Side-chain swaps in a minibinder against a Clostridioides difficile diguanylate cyclase domain protein

The target, a diguanylate cyclase domain-containing protein from C. difficile, or possibly one domain of it: DIVIGEYIVLIEIDNLKMIKVYEGHNVVDKILCYFVSLLNKELINSTSIIRLGGDEFIVIFSSDVDKNYVYSQLEALRENFLKVFSKYKYLSFSYGVDTVKRNLKLTIVELDKKMYKNKKKFDKNDY

The starting binder, 63 residues long: MSNRGGKLYRVNYLVDGEPKEPMELLVKDLSIPLSSFARLLKTFTEVRYPGKKVEVSIEEVKQ

Predicted complex (target, then binder):
Amino acid sequence: DIVIGEYIVLIEIDNLKMIKVYEGHNVVDKILCYFVSLLNKELINSTSIIRLGGDEFIVIFSSDVDKNYVYSQLEALRENFLKVFSKYKYLSFSYGVDTVKRNLKLTIVELDKKMYKNKKKFDKNDY
Amino acid sequence: MSNRGGKLYRVNYLVDGEPKEPMELLVKDLSIPLSSFARLLKTFTEVRYPGKKVEVSIEEVKQ
């Protein structure tokens, strides 16, 4: 079973389908390769990095790390990603963070909501 | 295989009995059994595609 209390992170690269349409699959492949490289390099205390589909990732951190550390690593990762790919102005990623609970389905449902809330925060800032 | 400190796994999906393109996942340090890993992937996929029957098998890619 998955260890209850570990941090689980869901990450989605925003607008990657749009990049594929305008820039082609070679650019998308470069973005994905770099993102995987960045995850491995920057998320030092992660125990698992798991790619779901083309644009989504799961990252697991040990319960031994501080929650604020997880958030700080994800924000630093986002800053690096945005800097490297700044010429693709609509490219970003969104994430949700939670602890693994006994009900895995509920954990994932809530994680998905947190990721969507993170994404929505950036989308609605035009008011 | 790069020196990024991970193992490569091949994930095979059946969605409503139809095989999907296998995916290769890089896992830095697998702290859970493969069966738990498969259950995580199955559960996530089922949350994304409600009403679909999802089966997942995982194998380590060896050279």

The site spans the target's N-terminus, a strand running from T47 to L52, and a helix carrying L104, I108 and V109. Much of it is hydrophobic, with acidic E56 and D112 at one end. The binder meets it with its first helix, its second strand and the loop between them.

Every structure and effect on binding here is a computed estimate, and none has been measured. Each candidate is made from the best design so far, the incumbent, and compared with it.

Q: Binder F44, in the first helix, rests against target L10, L52 and I108. How does F44S rate for predicted binding?

A: Harmful, most likely. The model can no longer place the binder with confidence. A small, polar serine probably cannot fill the hydrophobic space the ring occupies, so F44 stays.

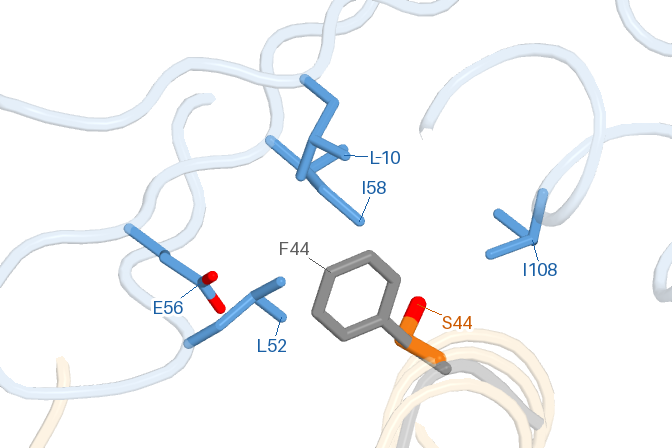
F44S beside target L10, L52 and I108, with the old side chain in gray, the new one in orange and target residues in blue. Here and below, any dashes link polar atoms that lie close in one sampled model; the description keeps to bonds found in a majority of the models.

Q: One helical turn along, binder R48 forms salt bridges with target E56 and D112. Could R48L cost the binder some of its predicted grip?

A: Yes, the modelled grip loosens, and again no reliable pose emerges. Leucine offers those carboxylates neither charge nor hydrogen bonds, which plausibly explains the loss. R48 stays.

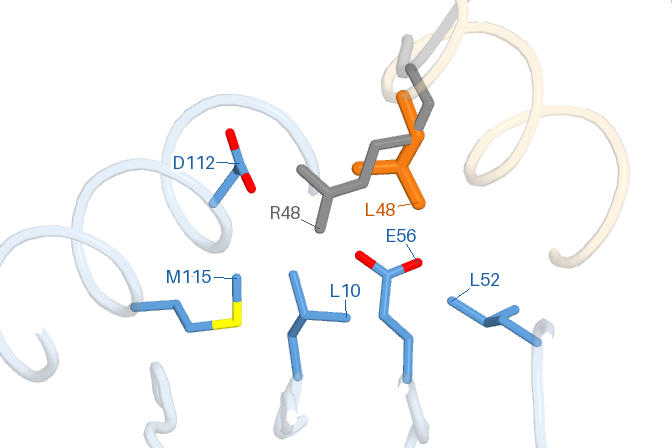
R48L near target L52, E56 and D112.

Q: Binder K28, in the loop after the second strand, only grazes target N40, L43, S46, T47 and I49. Does predicted binding rise after K28E?

A: No, it stays about flat. Glutamate just brushes target N40 and I49. With so little contact, the sign of the charge seems unimportant, and the incumbent stands.

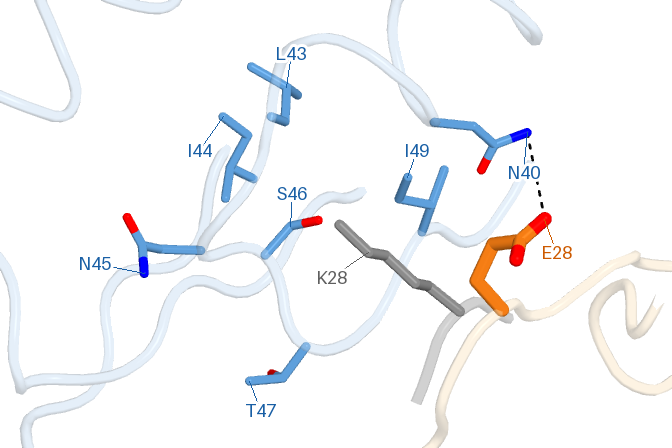
K28E among target N40, L43, S46, T47 and I49.

Q: Take the same loosely engaged lysine. Weaker or stronger in the model: the binder with K28L?

A: Stronger. Leucine settles against target V36, N40 and I49, and its backbone hydrogen-bonds with that of I49. Binder R4 also gains contact with target N40 and hydrogen bonds to the L43 backbone and S46. In this pose, a nonpolar side chain probably suits the valine and isoleucine better than either charge does. K28L is carried forward.

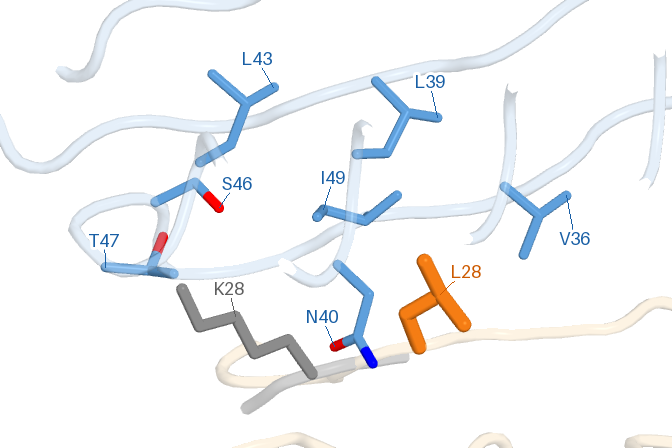
K28L beside target V36, N40 and I49.

Q: Binder G5, in the N-terminal loop, has no lasting contact with the target. How does G5K rate for predicted binding?

A: Beneficial, most likely. The lysine finds no steady partner either. Next door, binder R4 gains a hydrogen bond to the target N40 backbone, while binder S31 loses one to the T47 backbone. Replacing a flexible glycine may steady the loop, but the contacts do not clearly explain the gain. G5K joins K28L in the incumbent.

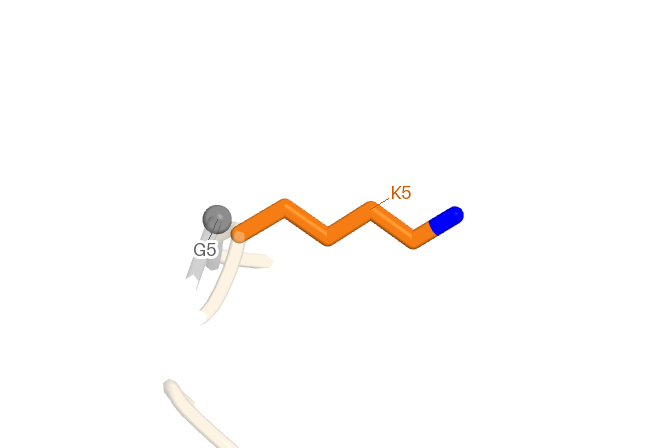
G5K, with no target residue near enough to be drawn.

Q: Binder F37, in the first helix, leans on target I50. Could F37Y cost the binder some of its predicted grip?

A: No, the modelled grip tightens greatly, and the pose shifts. Tyrosine lies against target I4 and S48 and hydrogen-bonds to S48. The strand pairing slides, so that binder E24 replaces L26 as the backbone partner of target R51. Binder M23 picks up target L52, V27 leaves target I50, and R4 trades packing at target N40 for I44.

Tyrosine keeps an aromatic face while adding a hydroxyl, which seems to suit a spot where isoleucine and serine meet. With so much moving, the new hydrogen bond may be only part of the reason. The incumbent is now G5K/K28L/F37Y.

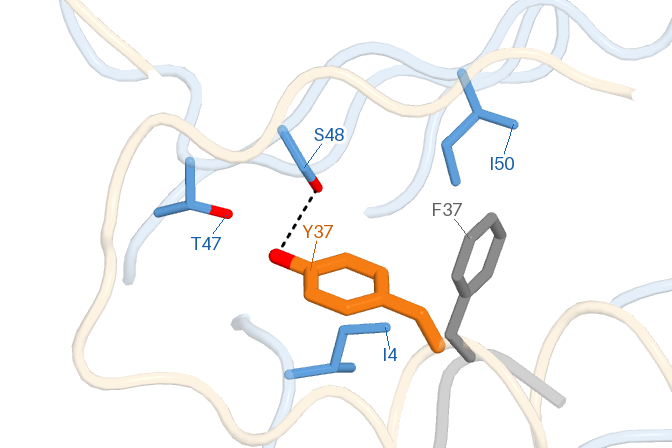
F37Y with target I4, S48 and I50.

Q: Binder E24, in the second strand, now pairs backbone to backbone with target R51. Does predicted binding rise after E24Q?

A: No, it stays level. Glutamine keeps the same backbone bond, so the negative charge apparently adds little, even beside an arginine. The swap is not kept.

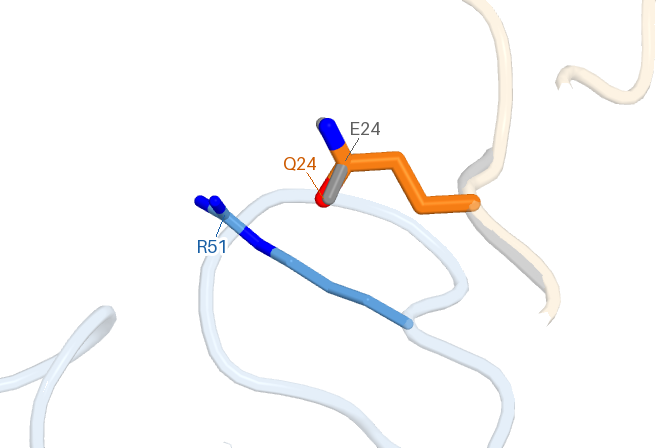
E24Q next to target R51.

Q: Further along that strand, binder L26 shares a backbone hydrogen bond with target I49. Weaker or stronger in the model: the binder with L26M?

A: Neither. The bond persists, and binder E24 gains some packing against target R51. Methionine presumably serves as well because the main chain makes the contact. L26 stays.

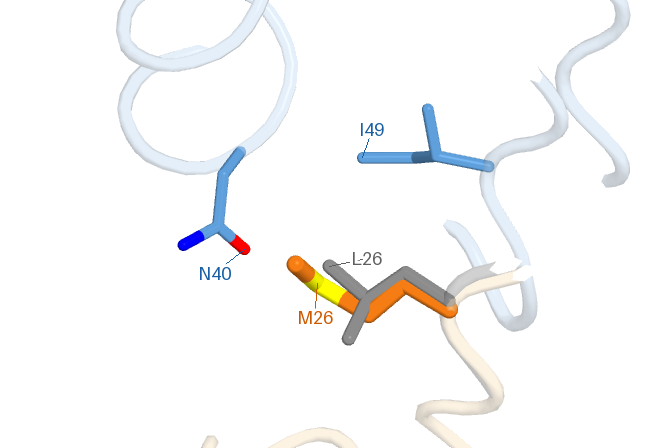
L26M near target N40 and I49.

Q: Binder R4, in the N-terminal loop, hydrogen-bonds to the backbone of target N40, L43, I44 and S46 and to the S46 side chain, and rests on I44. How does R4F rate for predicted binding?

A: Neutral, most likely. Phenylalanine gives up those bonds and lies against target V36, S37 and N40. Binder K5 gains a backbone hydrogen bond to target N40, and binder L28 exchanges target I49 for S46. Either the new contacts compensate or the old ones are worth little. The incumbent stands.

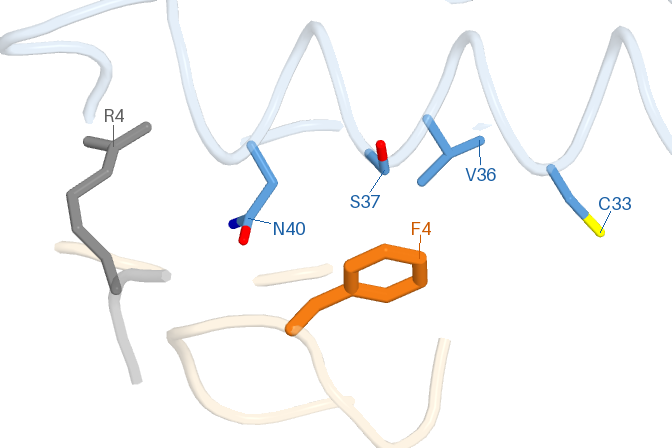
R4F near target V36, S37 and N40, with the old binder laid onto the new pose.

Q: Binder D29, in the loop before the helix, touches target T47 and pairs with its backbone. Could D29K cost the binder some of its predicted grip?

A: No, the modelled grip stays much as before. Lysine keeps those contacts, probably because they need no particular charge. Binder I32 and S36 lose touch with target I4, and S36 loses its bond to the target V3 backbone, while binder R4 and Y37 gain target N40 and I50 respectively. D29 stays.

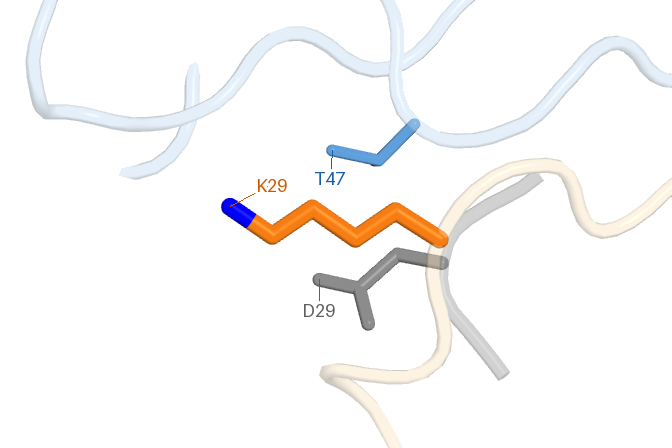
D29K beside target T47.

Q: Return to binder E24 and its backbone bond with target R51. Does predicted binding rise after E24D?

A: No, it stays flat. The shorter acid preserves the bond, suggesting that reach matters as little here as charge. The incumbent is unchanged.

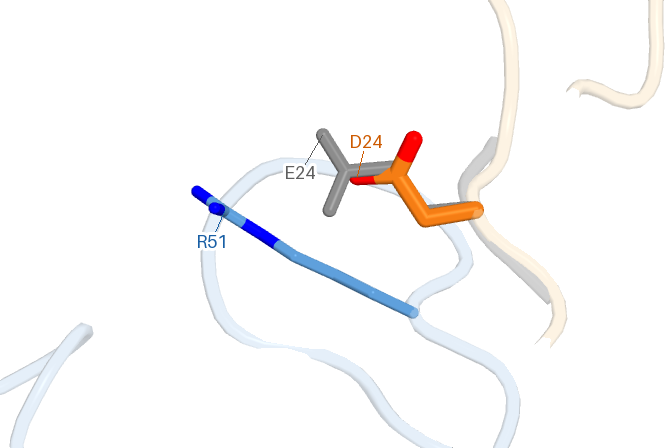
E24D next to target R51.

Q: Binder M1, at the tip of the chain, has no persistent target contact. Weaker or stronger in the model: the binder with M1E?

A: Neither. Glutamate finds no lasting partner, as might be expected of a loose terminus, and is not adopted.

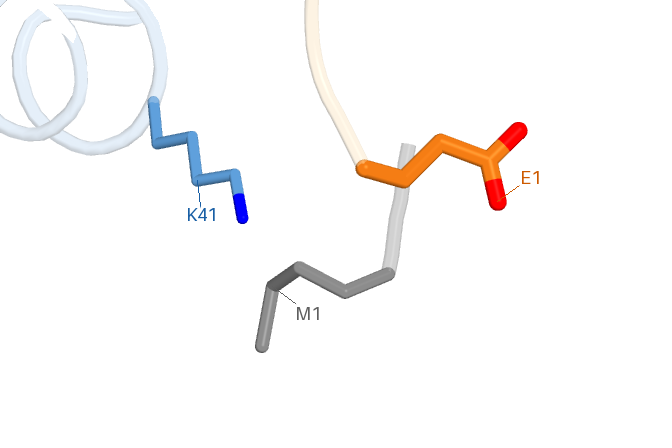
M1E and target K41, with the old binder superposed on the new pose.

Q: Consider binder R4 again, with its hydrogen bonds to target N40, L43, I44 and S46. How does R4S rate for predicted binding?

A: Neutral, most likely. Serine makes no steady contact, and binder L28 loses its packing against target I49. Nothing evident compensates this time, so the arginine's bonds probably contribute little. An elaborate network in a model can be dispensable. Without a gain, though, R4 stays.

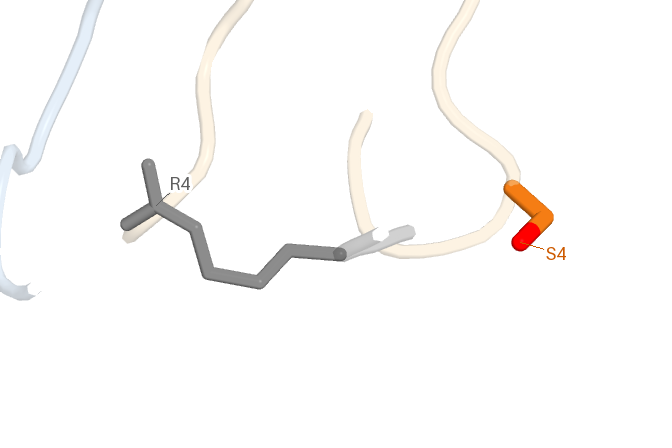
R4S, with the old binder laid onto the new pose and no target residue close enough to draw.

Q: Binder R39, in the first helix, rests against target I2. Could R39L cost the binder some of its predicted grip?

A: No, the modelled grip holds about steady. Leucine keeps target I2 and adds L104. The starting design's salt bridge from R39 to target D1 is already absent in the incumbent, so there is probably little for the charge to do. The swap is set aside.

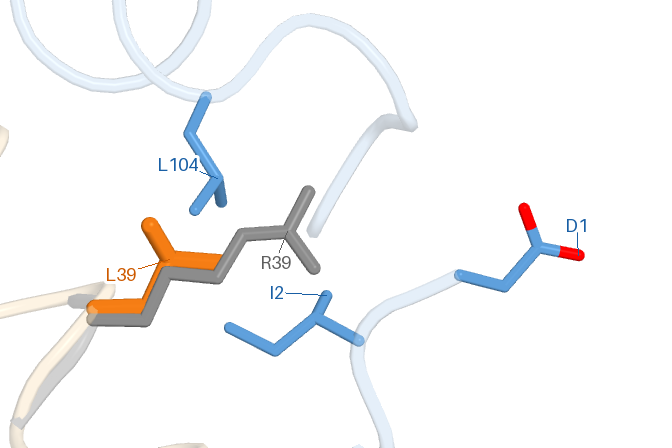
R39L near target D1, I2 and L104.

Q: Binder N3, in the N-terminal loop, makes no sustained contact with the target. Does predicted binding rise after N3E?

A: No, it stays flat. Glutamate hydrogen-bonds to target S37 and touches S37 and N40, and binder R4 also settles against N40. Such peripheral polar contacts may do little more than replace water. N3 stays.

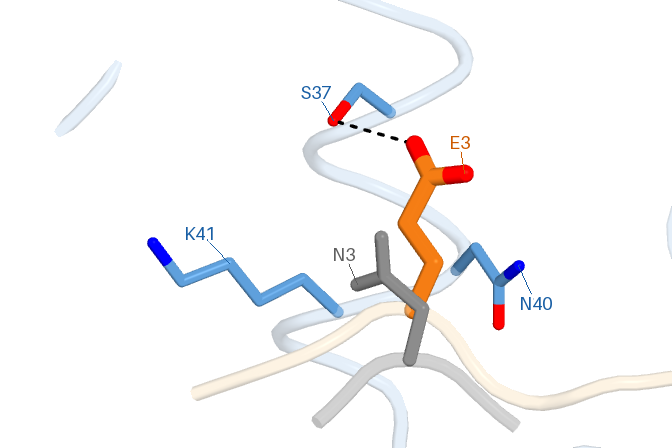
N3E near target S37, N40 and K41.

Q: Binder L28 currently pairs with the backbone of target T47 and lies against T47 and I49. Weaker or stronger in the model: the binder with L28K, which restores the original residue?

A: Neither. Lysine keeps those contacts and adds hydrogen bonds to target S46 and the L43 backbone. Binder R4 loses its bonds to the target N40 and L43 backbone and its contact with I44. Leucine's earlier advantage seems to depend on context: since the pose shifted, this position has had different surroundings, which lysine suits about as well. The incumbent keeps L28.

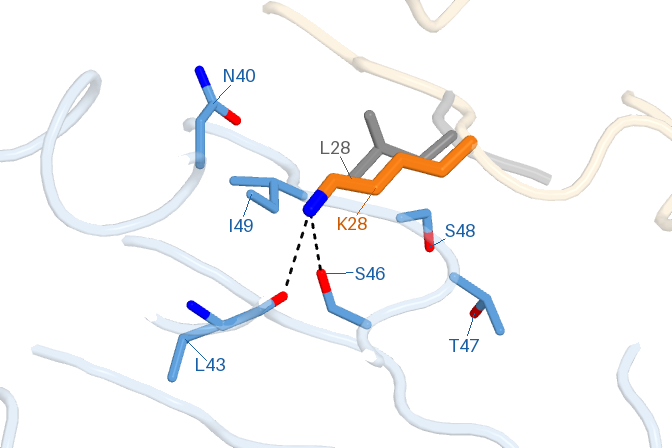
L28K among target L43, S46, T47 and I49.

Q: Back on the helix, binder R39 touches target I2. How does R39H rate for predicted binding?

A: Neutral, most likely. Histidine maintains that contact, though binder S36 loses its own with target I2. Arginine, leucine and histidine all seem able to supply the modest packing needed here. R39 stays.

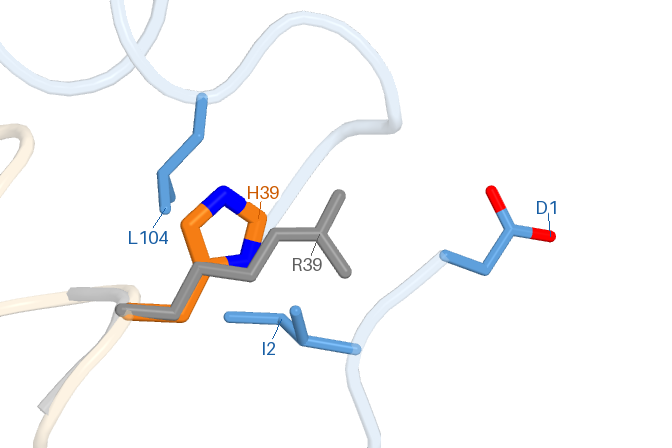
R39H near target D1, I2 and L104.

Q: Binder E24 meets target R51 through the main chain. Could a branched, nonpolar residue, as in E24I, cost some of the predicted grip?

A: No, the modelled grip stays as before. The backbone bond survives, as it does with glutamine and aspartate, so strand pairing appears to be this position's job. The swap is not kept.

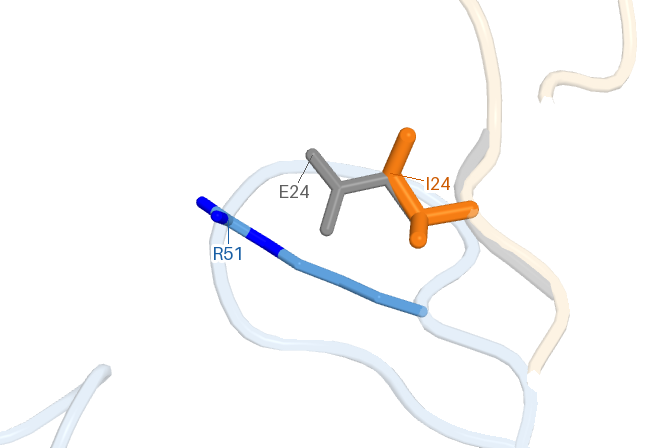
E24I next to target R51.

Q: Binder R48 still forms its salt bridges with target E56 and D112. Does predicted binding rise after R48H?

A: No, it stays about flat. Histidine replaces the salt bridges with a hydrogen bond to target D112, and binder R4 gains contact with target N40. A polar partner for the acidic patch may be enough, which leucine could not provide. Leucine was tried in the starting design, however, so the later gains may also cushion this swap. R48 stays.

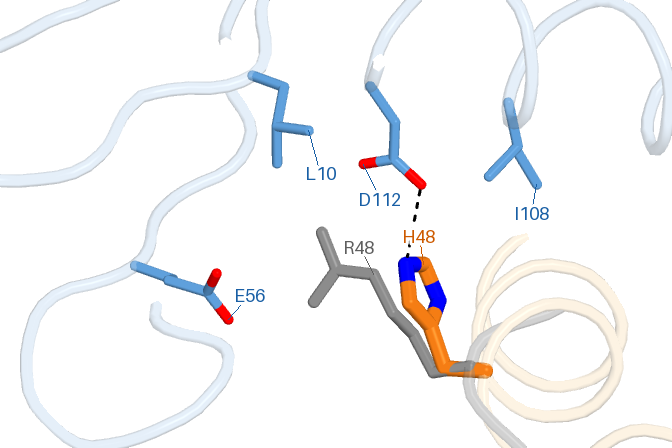
R48H near target E56, I108 and D112.

The best design overall is G5K/K28L/F37Y, with a confidently modelled interface and predicted binding far better than at the start: MSNRKGKLYRVNYLVDGEPKEPMELLVLDLSIPLSSYARLLKTFTEVRYPGKKVEVSIEEVKQ

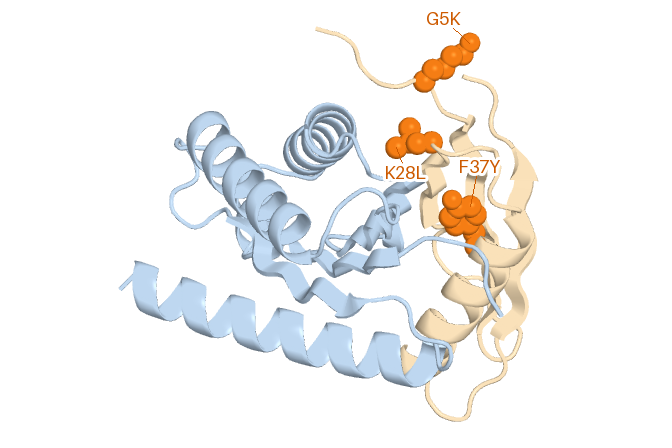
The whole final complex, with the target in pale blue, the binder in pale orange and the side chains that differ from the start as orange spheres.

What does this target want from a binder? The predictions favor a helix that presents a large hydrophobic side chain at binder position 44 to target L10, L52, I58 and I108. At position 48 they favor arginine, or at least a hydrogen-bonding residue such as histidine, facing the acidic patch of target E56 and D112. At 37 they favor tyrosine, against target I4 and bonded to S48, the source of the largest predicted gain. Binder M23, L25, I32, S36, L40, L41, T43 and V47 supply further packing, but none was varied.

The predictions also favor backbone pairing of binder 24, 26, 28 and 29 with target R51, I49 and T47, where the side chains tried make little difference in the final pose. Leucine at 28 helps in the earlier pose, and lysine is preferred to glycine at 5 for unclear reasons. Binder positions 1, 3, 4 and 39 tolerate the swaps tried, and extra contacts there bring no predicted reward. What to avoid, by these predictions, is a small polar residue at 44 or a purely nonpolar one at 48.